Student: What chemical problem does this site pose?

Tutor: The target, a helix-turn-helix domain protein, presents acidic side chains interspersed with arginines and a few hydrophobic residues. A binder must suit both charges on one surface. Every structure and binding change we discuss is computed, not measured.

Student: Here is the target: MTQCERILKYLDEHGSITRAEAMSECGIANFTARVSDLRRDGVALDVETVTQKNRYGETVRFARYRREE

And the starting antibody Fv: VH: QVQLQESGAELMKPGASVKLSCKTSGYTSTAIHLEWLKQRPGHGLEWVGEIIMGYNFRKYNEKFKGRATFTADTSSNMAYMQLSSLTTEDSAIYYCARIIVRGGIREDYWGQGTSVTVSS VL: DIVMTQSPSSLSVSAGEKVTLSCKSSQSLLDDFNGKNILAWYQQKPGQAPKLLIYGASTRASGVPDRFTGSGSGTDFTLTISSVQAEDLAVYYCQNSSRKPRTFGAGTKLELK

Predicted structure:
Amino acid sequence: MTQCERILKYLDEHGSITRAEAMSECGIANFTARVSDLRRDGVALDVETVTQKNRYGETVRFARYRREE
Amino acid sequence: QVQLQESGAELMKPGASVKLSCKTSGYTSTAIHLEWLKQRPGHGLEWVGEIIMGYNFRKYNEKFKGRATFTADTSSNMAYMQLSSLTTEDSAIYYCARIIVRGGIREDYWGQGTSVTVSS
Amino acid sequence: DIVMTQSPSSLSVSAGEKVTLSCKSSQSLLDDFNGKNILAWYQQKPGQAPKLLIYGASTRASGVPDRFTGSGSGTDFTLTISSVQAEDLAVYYCQNSSRKPRTFGAGTKLELK
Repeated sequence: MTQCERILKYLDEHGSITRAEAMSECGIANFTARVSDLRRDGVALDVETVTQKNRYGETVRFARYRREE
Repeated sequence: QVQLQESGAELMKPGASVKLSCKTSGYTSTAIHLEWLKQRPGHGLEWVGEIIMGYNFRKYNEKFKGRATFTADTSSNMAYMQLSSLTTEDSAIYYCARIIVRGGIREDYWGQGTSVTVSS
Repeated sequence: DIVMTQSPSSLSVSAGEKVTLSCKSSQSLLDDFNGKNILAWYQQKPGQAPKLLIYGASTRASGVPDRFTGSGSGTDFTLTISSVQAEDLAVYYCQNSSRKPRTFGAGTKLELK
């Protein structure tokens, strides 16, 4: 199962994916490159910026991806 | 220009299997997303499922699980749907469709449909 | 599976009249990911494949005339045809596109008097 296929399976099972989840759940170190590969191959991916506070009270922002219908 | 060409009408007996084809053109990607739909007169439209041809990804509507099988030949841009254990309830028009979303703009491309008739 | 309920099942109107078609979903179609209601409307004329009219509940697809307007949110959606034309004779389907399996309403058949 390729890394791109792991992303697709994770999206099918969980609805969305972040870089942290790609590393921890899918074993993917270069998530940005795999997103680029999927998009180049015509897989529609939507992205949102998630804003939240970390354990130190700091505002952090990260991308969350989902298949676009 | 994206175009989808589906195979011709099929006359089948109950219990048989049918394999429908969908040829895609006007696209150069190594992976092609296609969806399959069933339209039975009086019962509207049903989503059979989807395939991404360049990846090992297939998702089936549970209503068709175990009877529908999606395959593809990416070198010829051909997608196939095989439907097994046919009954008269499988008599329908079957569509392949390509839904493209880029930058939030959606375009649909539909094949012309394949009529399948199952009769004893 | 999200159940899509359309009303009325059929409608007979004169050319030039305004018509309103209703579509209700069993669950909200609001996608918190992008703030859009992921609902589509299709037109199907006799002997043809469905044609996309509206996506995202309110965005007209390319080439769709201005007389077609999609509105609504959450679970209640409306397709409005502001002045029905002869070529609008068709069955209209709403579709849940927010979750797989994609599901369709039973359709509203528009007939002209």

I number the heavy chain (HC) and light chain (LC) sequentially. Could swapping HC alanine 31 to glutamine and LC serine 97 to phenylalanine tighten the hold?

Tutor: No, the predicted hold is far looser. HC Ala31 rests against target Asp41, whereas glutamine finds no steady contact. LC Phe97 packs against target Glu69, which serine only grazes. Neither swap can be blamed alone.

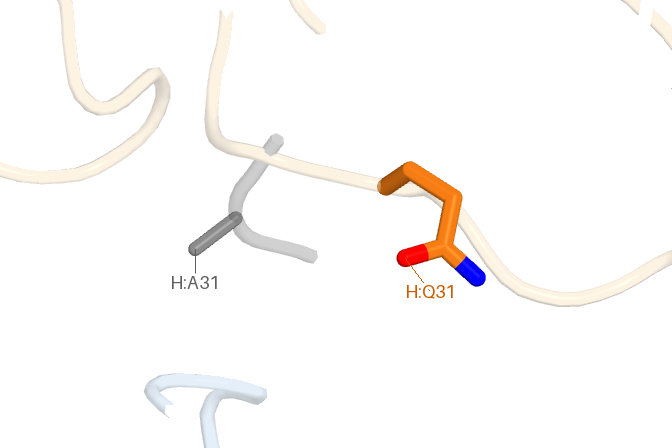
HC alanine 31 to glutamine, with the old binder overlaid on the new pose: old side chains are gray, new ones orange and target residues blue, though none is near enough to draw here. Here and below, any dashes link polar atoms that lie close in one sampled model; the text counts only contacts that most of the models share.

Student: How do HC glutamate 50 to arginine and HC glycine 104 to arginine affect the bound state?

Tutor: The model destabilises it greatly. The salt bridge from HC Glu50 to target Arg67 gives way to two neighbouring positive charges, a likely cause. HC Arg104 has no steady partner, and HC Ile52 leaves target Leu8 and Val43.

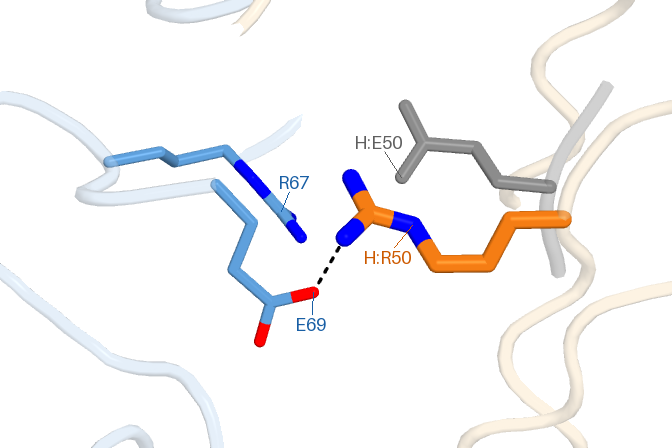
HC glutamate 50 to arginine, with target Arg67 and Glu69.

Student: Your verdict on HC glutamate 50 to tyrosine with LC phenylalanine 33 to arginine?

Tutor: Looser, by prediction. HC Tyr50 only brushes target Arg67 and Asp12, without the salt bridge. LC Phe33 lies across the target's strands, on Asp46 to Glu48 and Arg64 to Arg66. Arginine gives that up and puts positive charge near Arg66. Either loss could matter.

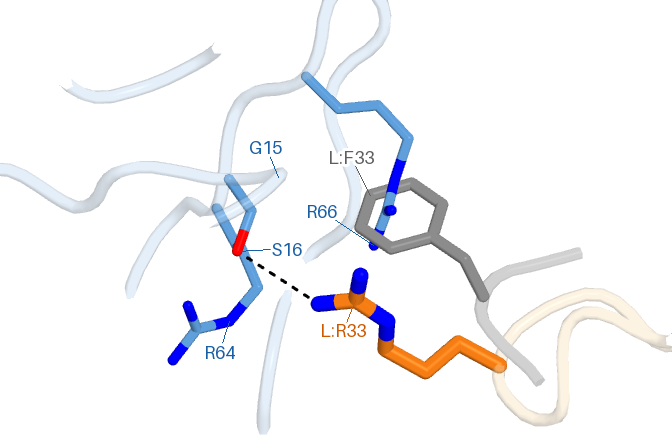
LC phenylalanine 33 to arginine, old binder overlaid on the new pose, with target Gly15, Ser16, Arg64 and Arg66.

Student: Characterise the effect of HC serine 29 to asparagine.

Tutor: Neutral: predicted binding is about the same. Both small polar side chains hydrogen-bond to the backbone of target Asp41, and asparagine's extra packing there brings no clear gain. The starting design remains the running best.

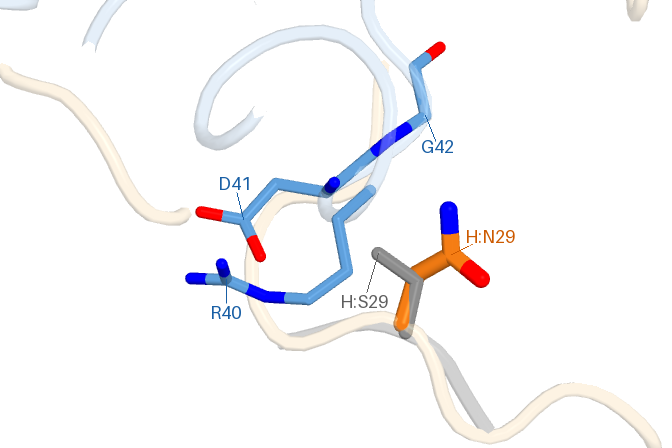
HC serine 29 to asparagine, with target Arg40, Asp41 and Gly42.

Student: Could LC isoleucine 38 to glutamate give a tighter hold?

Tutor: No, the modelled hold is looser. Isoleucine packs against target Glu69, while glutamate keeps no steady contact, plausibly because the two acids repel.

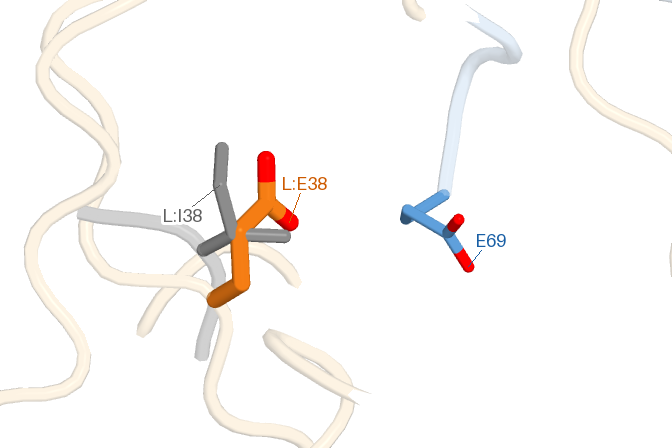
LC isoleucine 38 to glutamate, with target Glu69.

Student: What happens to the bound state with HC alanine 31 to lysine, histidine 33 to aspartate, tyrosine 55 to isoleucine and asparagine 56 to tyrosine?

Tutor: It is strongly destabilised in the prediction. HC Tyr55 nestles among the target's helical Cys4, Glu5, Leu8, Leu38 and Asp41, hydrogen-bonding to the last. Isoleucine loses that bond, Cys4 and Leu38. HC Ser29 and Thr30 also lose their bonds to Asp41.

HC Lys31 still touches Asp41, HC Tyr56 adds packing on Glu5, and HC Asp33 turns a hydrogen bond with target Arg67 into a salt bridge. Losing Tyr55 may outweigh these, but it isn't isolated.

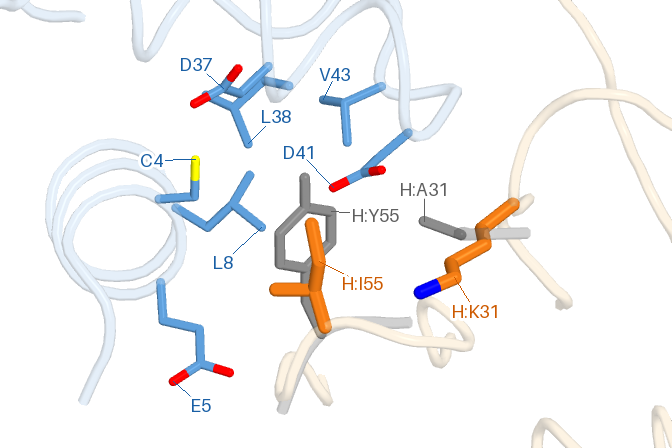
HC tyrosine 55 to isoleucine and alanine 31 to lysine, with target residues including Cys4, Leu8, Leu38 and Asp41.

Student: LC phenylalanine 33 to aspartate: tighter, looser or the same?

Tutor: Far looser, the model says. Aspartate forms salt bridges with target Arg64 and Arg66, but sits near Glu48 and surrenders most of the ring's packing. Broad coverage seems worth more here than exposed ion pairs, which compete with water.

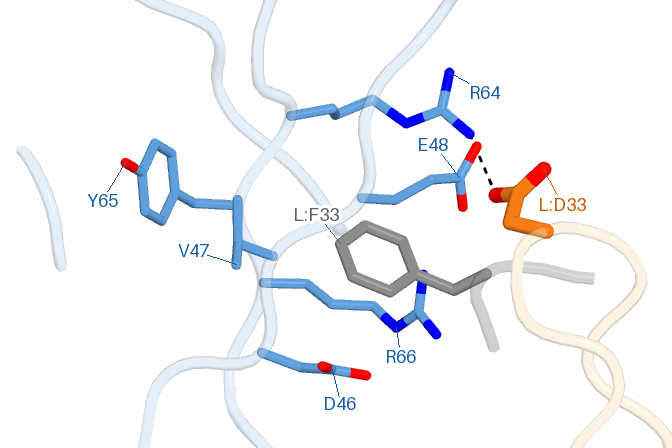
LC phenylalanine 33 to aspartate, with target Asp46 to Glu48 and Arg64 to Arg66.

Student: What is the effect of LC asparagine 34 to glutamate?

Tutor: Unfavourable: predicted binding suffers. Asparagine hydrogen-bonds to target Asp46. Glutamate instead touches target Glu48, gaining a backbone hydrogen bond but bringing like charges together. A neutral donor probably suits this acidic stretch better.

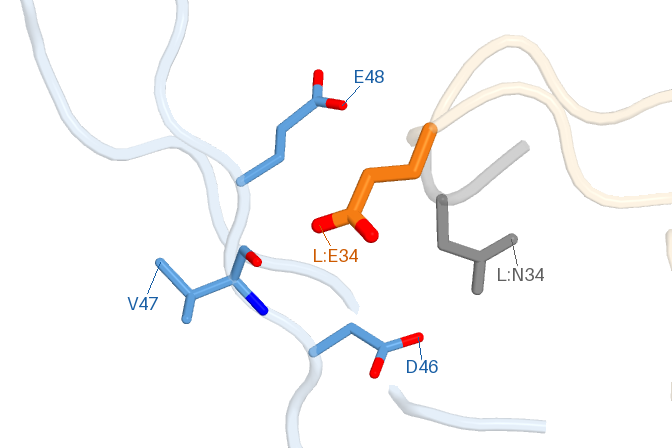
LC asparagine 34 to glutamate, with target Asp46, Val47 and Glu48.

Student: Could HC tyrosine 55 to phenylalanine, with LC aspartate 31 to serine, aspartate 32 to serine and isoleucine 38 to leucine, tighten the hold?

Tutor: No, this mutant's computed hold is looser. HC Phe55 keeps most of the packing but lacks the hydroxyl that bonds to target Asp41. LC Ser31 reduces a salt bridge with target Arg66 to a hydrogen bond, LC Ser32 loses a faint touch on Glu48, and LC Leu38 only skims Arg66 and Glu69. Small losses may be adding up.

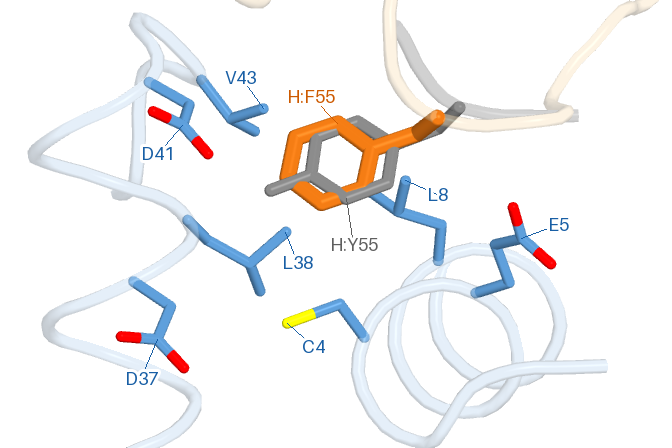
HC tyrosine 55 to phenylalanine, with target residues including Leu8, Leu38, Asp41 and Val43.

Student: How does HC glycine 54 to lysine affect the bound state?

Tutor: It is stabilised in the model, making this mutant the running best. Glycine has no steady contact, while lysine packs against target Asp41 and forms a salt bridge. That apparently outweighs HC Ile52 leaving Val43 and HC Asn56 losing its backbone bond to Glu5.

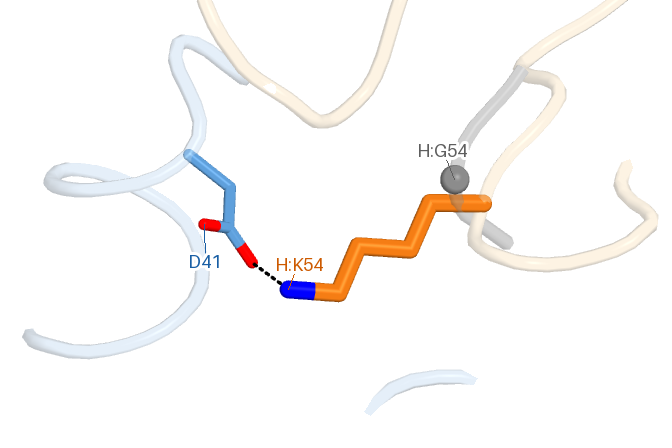
HC glycine 54 to lysine, with target Asp41.

Student: Keeping that lysine, what is your verdict on HC isoleucine 99 to phenylalanine with HC arginine 102 to glutamate?

Tutor: Predicted tighter, so both join the running best. Neither position steadily touches the target, before or after. HC Arg98 gains a hydrogen bond to the backbone of target Gly42, while HC Thr30 and Ala31 lose theirs to Asp41. The contacts don't explain this result.

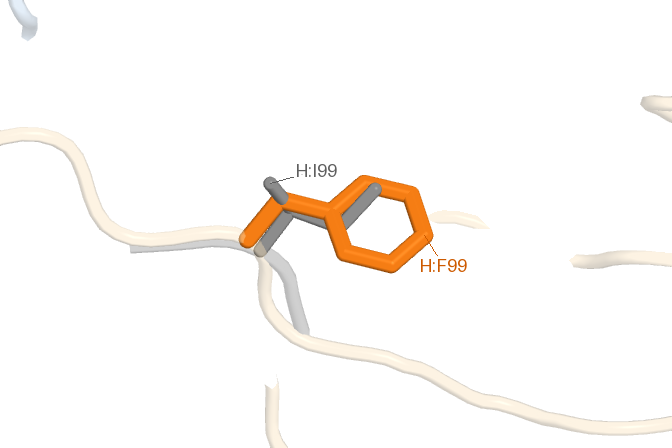
HC isoleucine 99 to phenylalanine, with no target residue near enough to draw.

Student: Characterise HC leucine 34 to valine and glycine 104 to lysine, together with LC serine 97 to tyrosine and proline 101 to glutamine.

Tutor: Favourable: predicted binding improves, and all four enter the running best. LC Tyr97 packs against target Glu69, which serine only grazes, and HC Arg106 now bonds to that residue's backbone. The other three new residues make no steady contact. I can't single out the ring, especially as phenylalanine packs there too in a much weaker-ranked mutant.

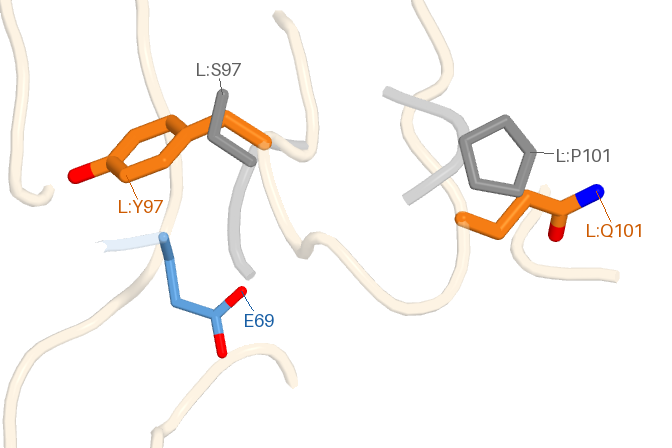
LC serine 97 to tyrosine and proline 101 to glutamine, with target Glu69.

Student: Could HC arginine 106 to glycine with LC aspartate 31 to serine give a tighter hold?

Tutor: No, a far looser one is predicted. Glycine loses the bond to the backbone of target Glu69. Serine escapes Glu69's like charge, but again trades the Arg66 salt bridge for a hydrogen bond. HC Val101 also leaves target Glu68, so the grip on the target's tail seems to slacken.

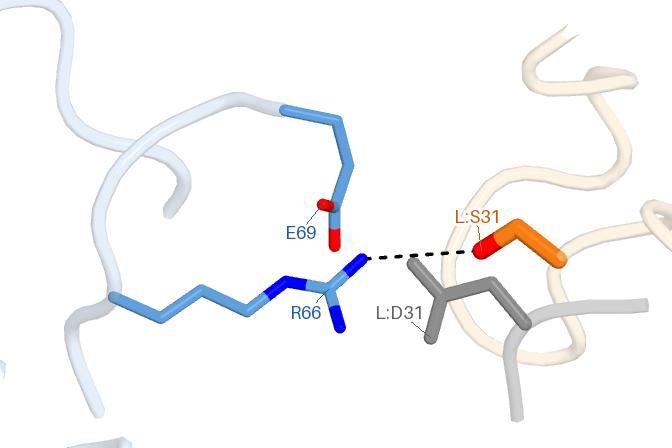
LC aspartate 31 to serine, with target Arg66 and Glu69.

Student: How does LC serine 98 to alanine affect the bound state?

Tutor: It is essentially unaltered in the model, and the running best stays. Both residues only brush target Glu69. HC Arg98 loses its bond to target Gly42, suggesting that bond is dispensable.

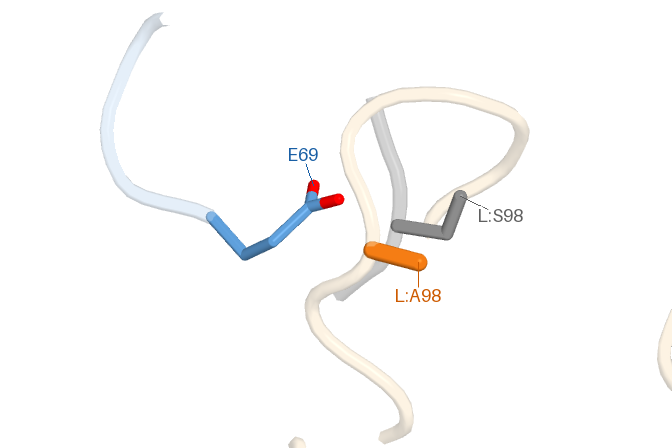
LC serine 98 to alanine, with target Glu69.

Student: HC glutamate 50 to tyrosine with LC serine 98 to asparagine: tighter, looser or the same?

Tutor: Far looser, as predicted. HC Tyr50 hydrogen-bonds to target Arg67 but cannot balance its charge, and new contacts from HC Ala31 and His33 don't compensate. LC Asn98 grazes Glu69 just as serine does, so the missing salt bridge is the likelier cause.

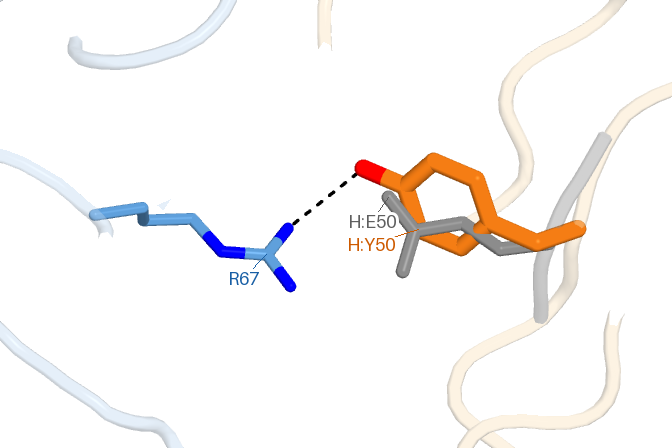
HC glutamate 50 to tyrosine, with target Arg67.

Student: Which design is best overall?

Tutor: The one carrying HC Val34, Lys54, Phe99, Glu102 and Lys104 with LC Tyr97 and Gln101. It is confidently modelled and predicted to bind far better than the start: VH: QVQLQESGAELMKPGASVKLSCKTSGYTSTAIHVEWLKQRPGHGLEWVGEIIMKYNFRKYNEKFKGRATFTADTSSNMAYMQLSSLTTEDSAIYYCARFIVEGKIREDYWGQGTSVTVSS VL: DIVMTQSPSSLSVSAGEKVTLSCKSSQSLLDDFNGKNILAWYQQKPGQAPKLLIYGASTRASGVPDRFTGSGSGTDFTLTISSVQAEDLAVYYCQNYSRKQRTFGAGTKLELK

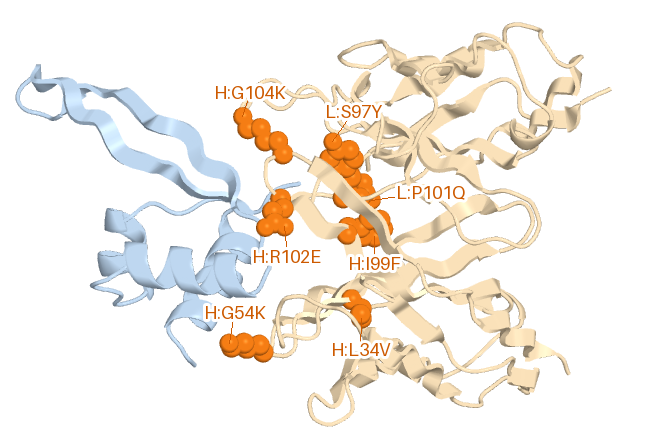
The final complex, target pale blue and binder pale orange, with side chains that differ from the start as orange spheres.

Student: So what does this target want from a binder?

Tutor: Single swaps give the clearest evidence. There the predictions favour lysine at HC 54 for target Asp41, an aromatic ring at LC 33 across the strands, a neutral donor at LC 34 for Asp46, and isoleucine at LC 38 against Glu69.

From combined swaps, less certainly, they favour tyrosine at HC 55 between the helices, acids at HC 50 and LC 31 for target Arg67 and Arg66, and arginine at HC 106 for the backbone of Glu69. HC 29 tolerates asparagine, and LC 98 alanine.

They argue against acids at LC 34 or 38, positive charge at HC 50, and trading broad aromatic packing for charge, even when new salt bridges form.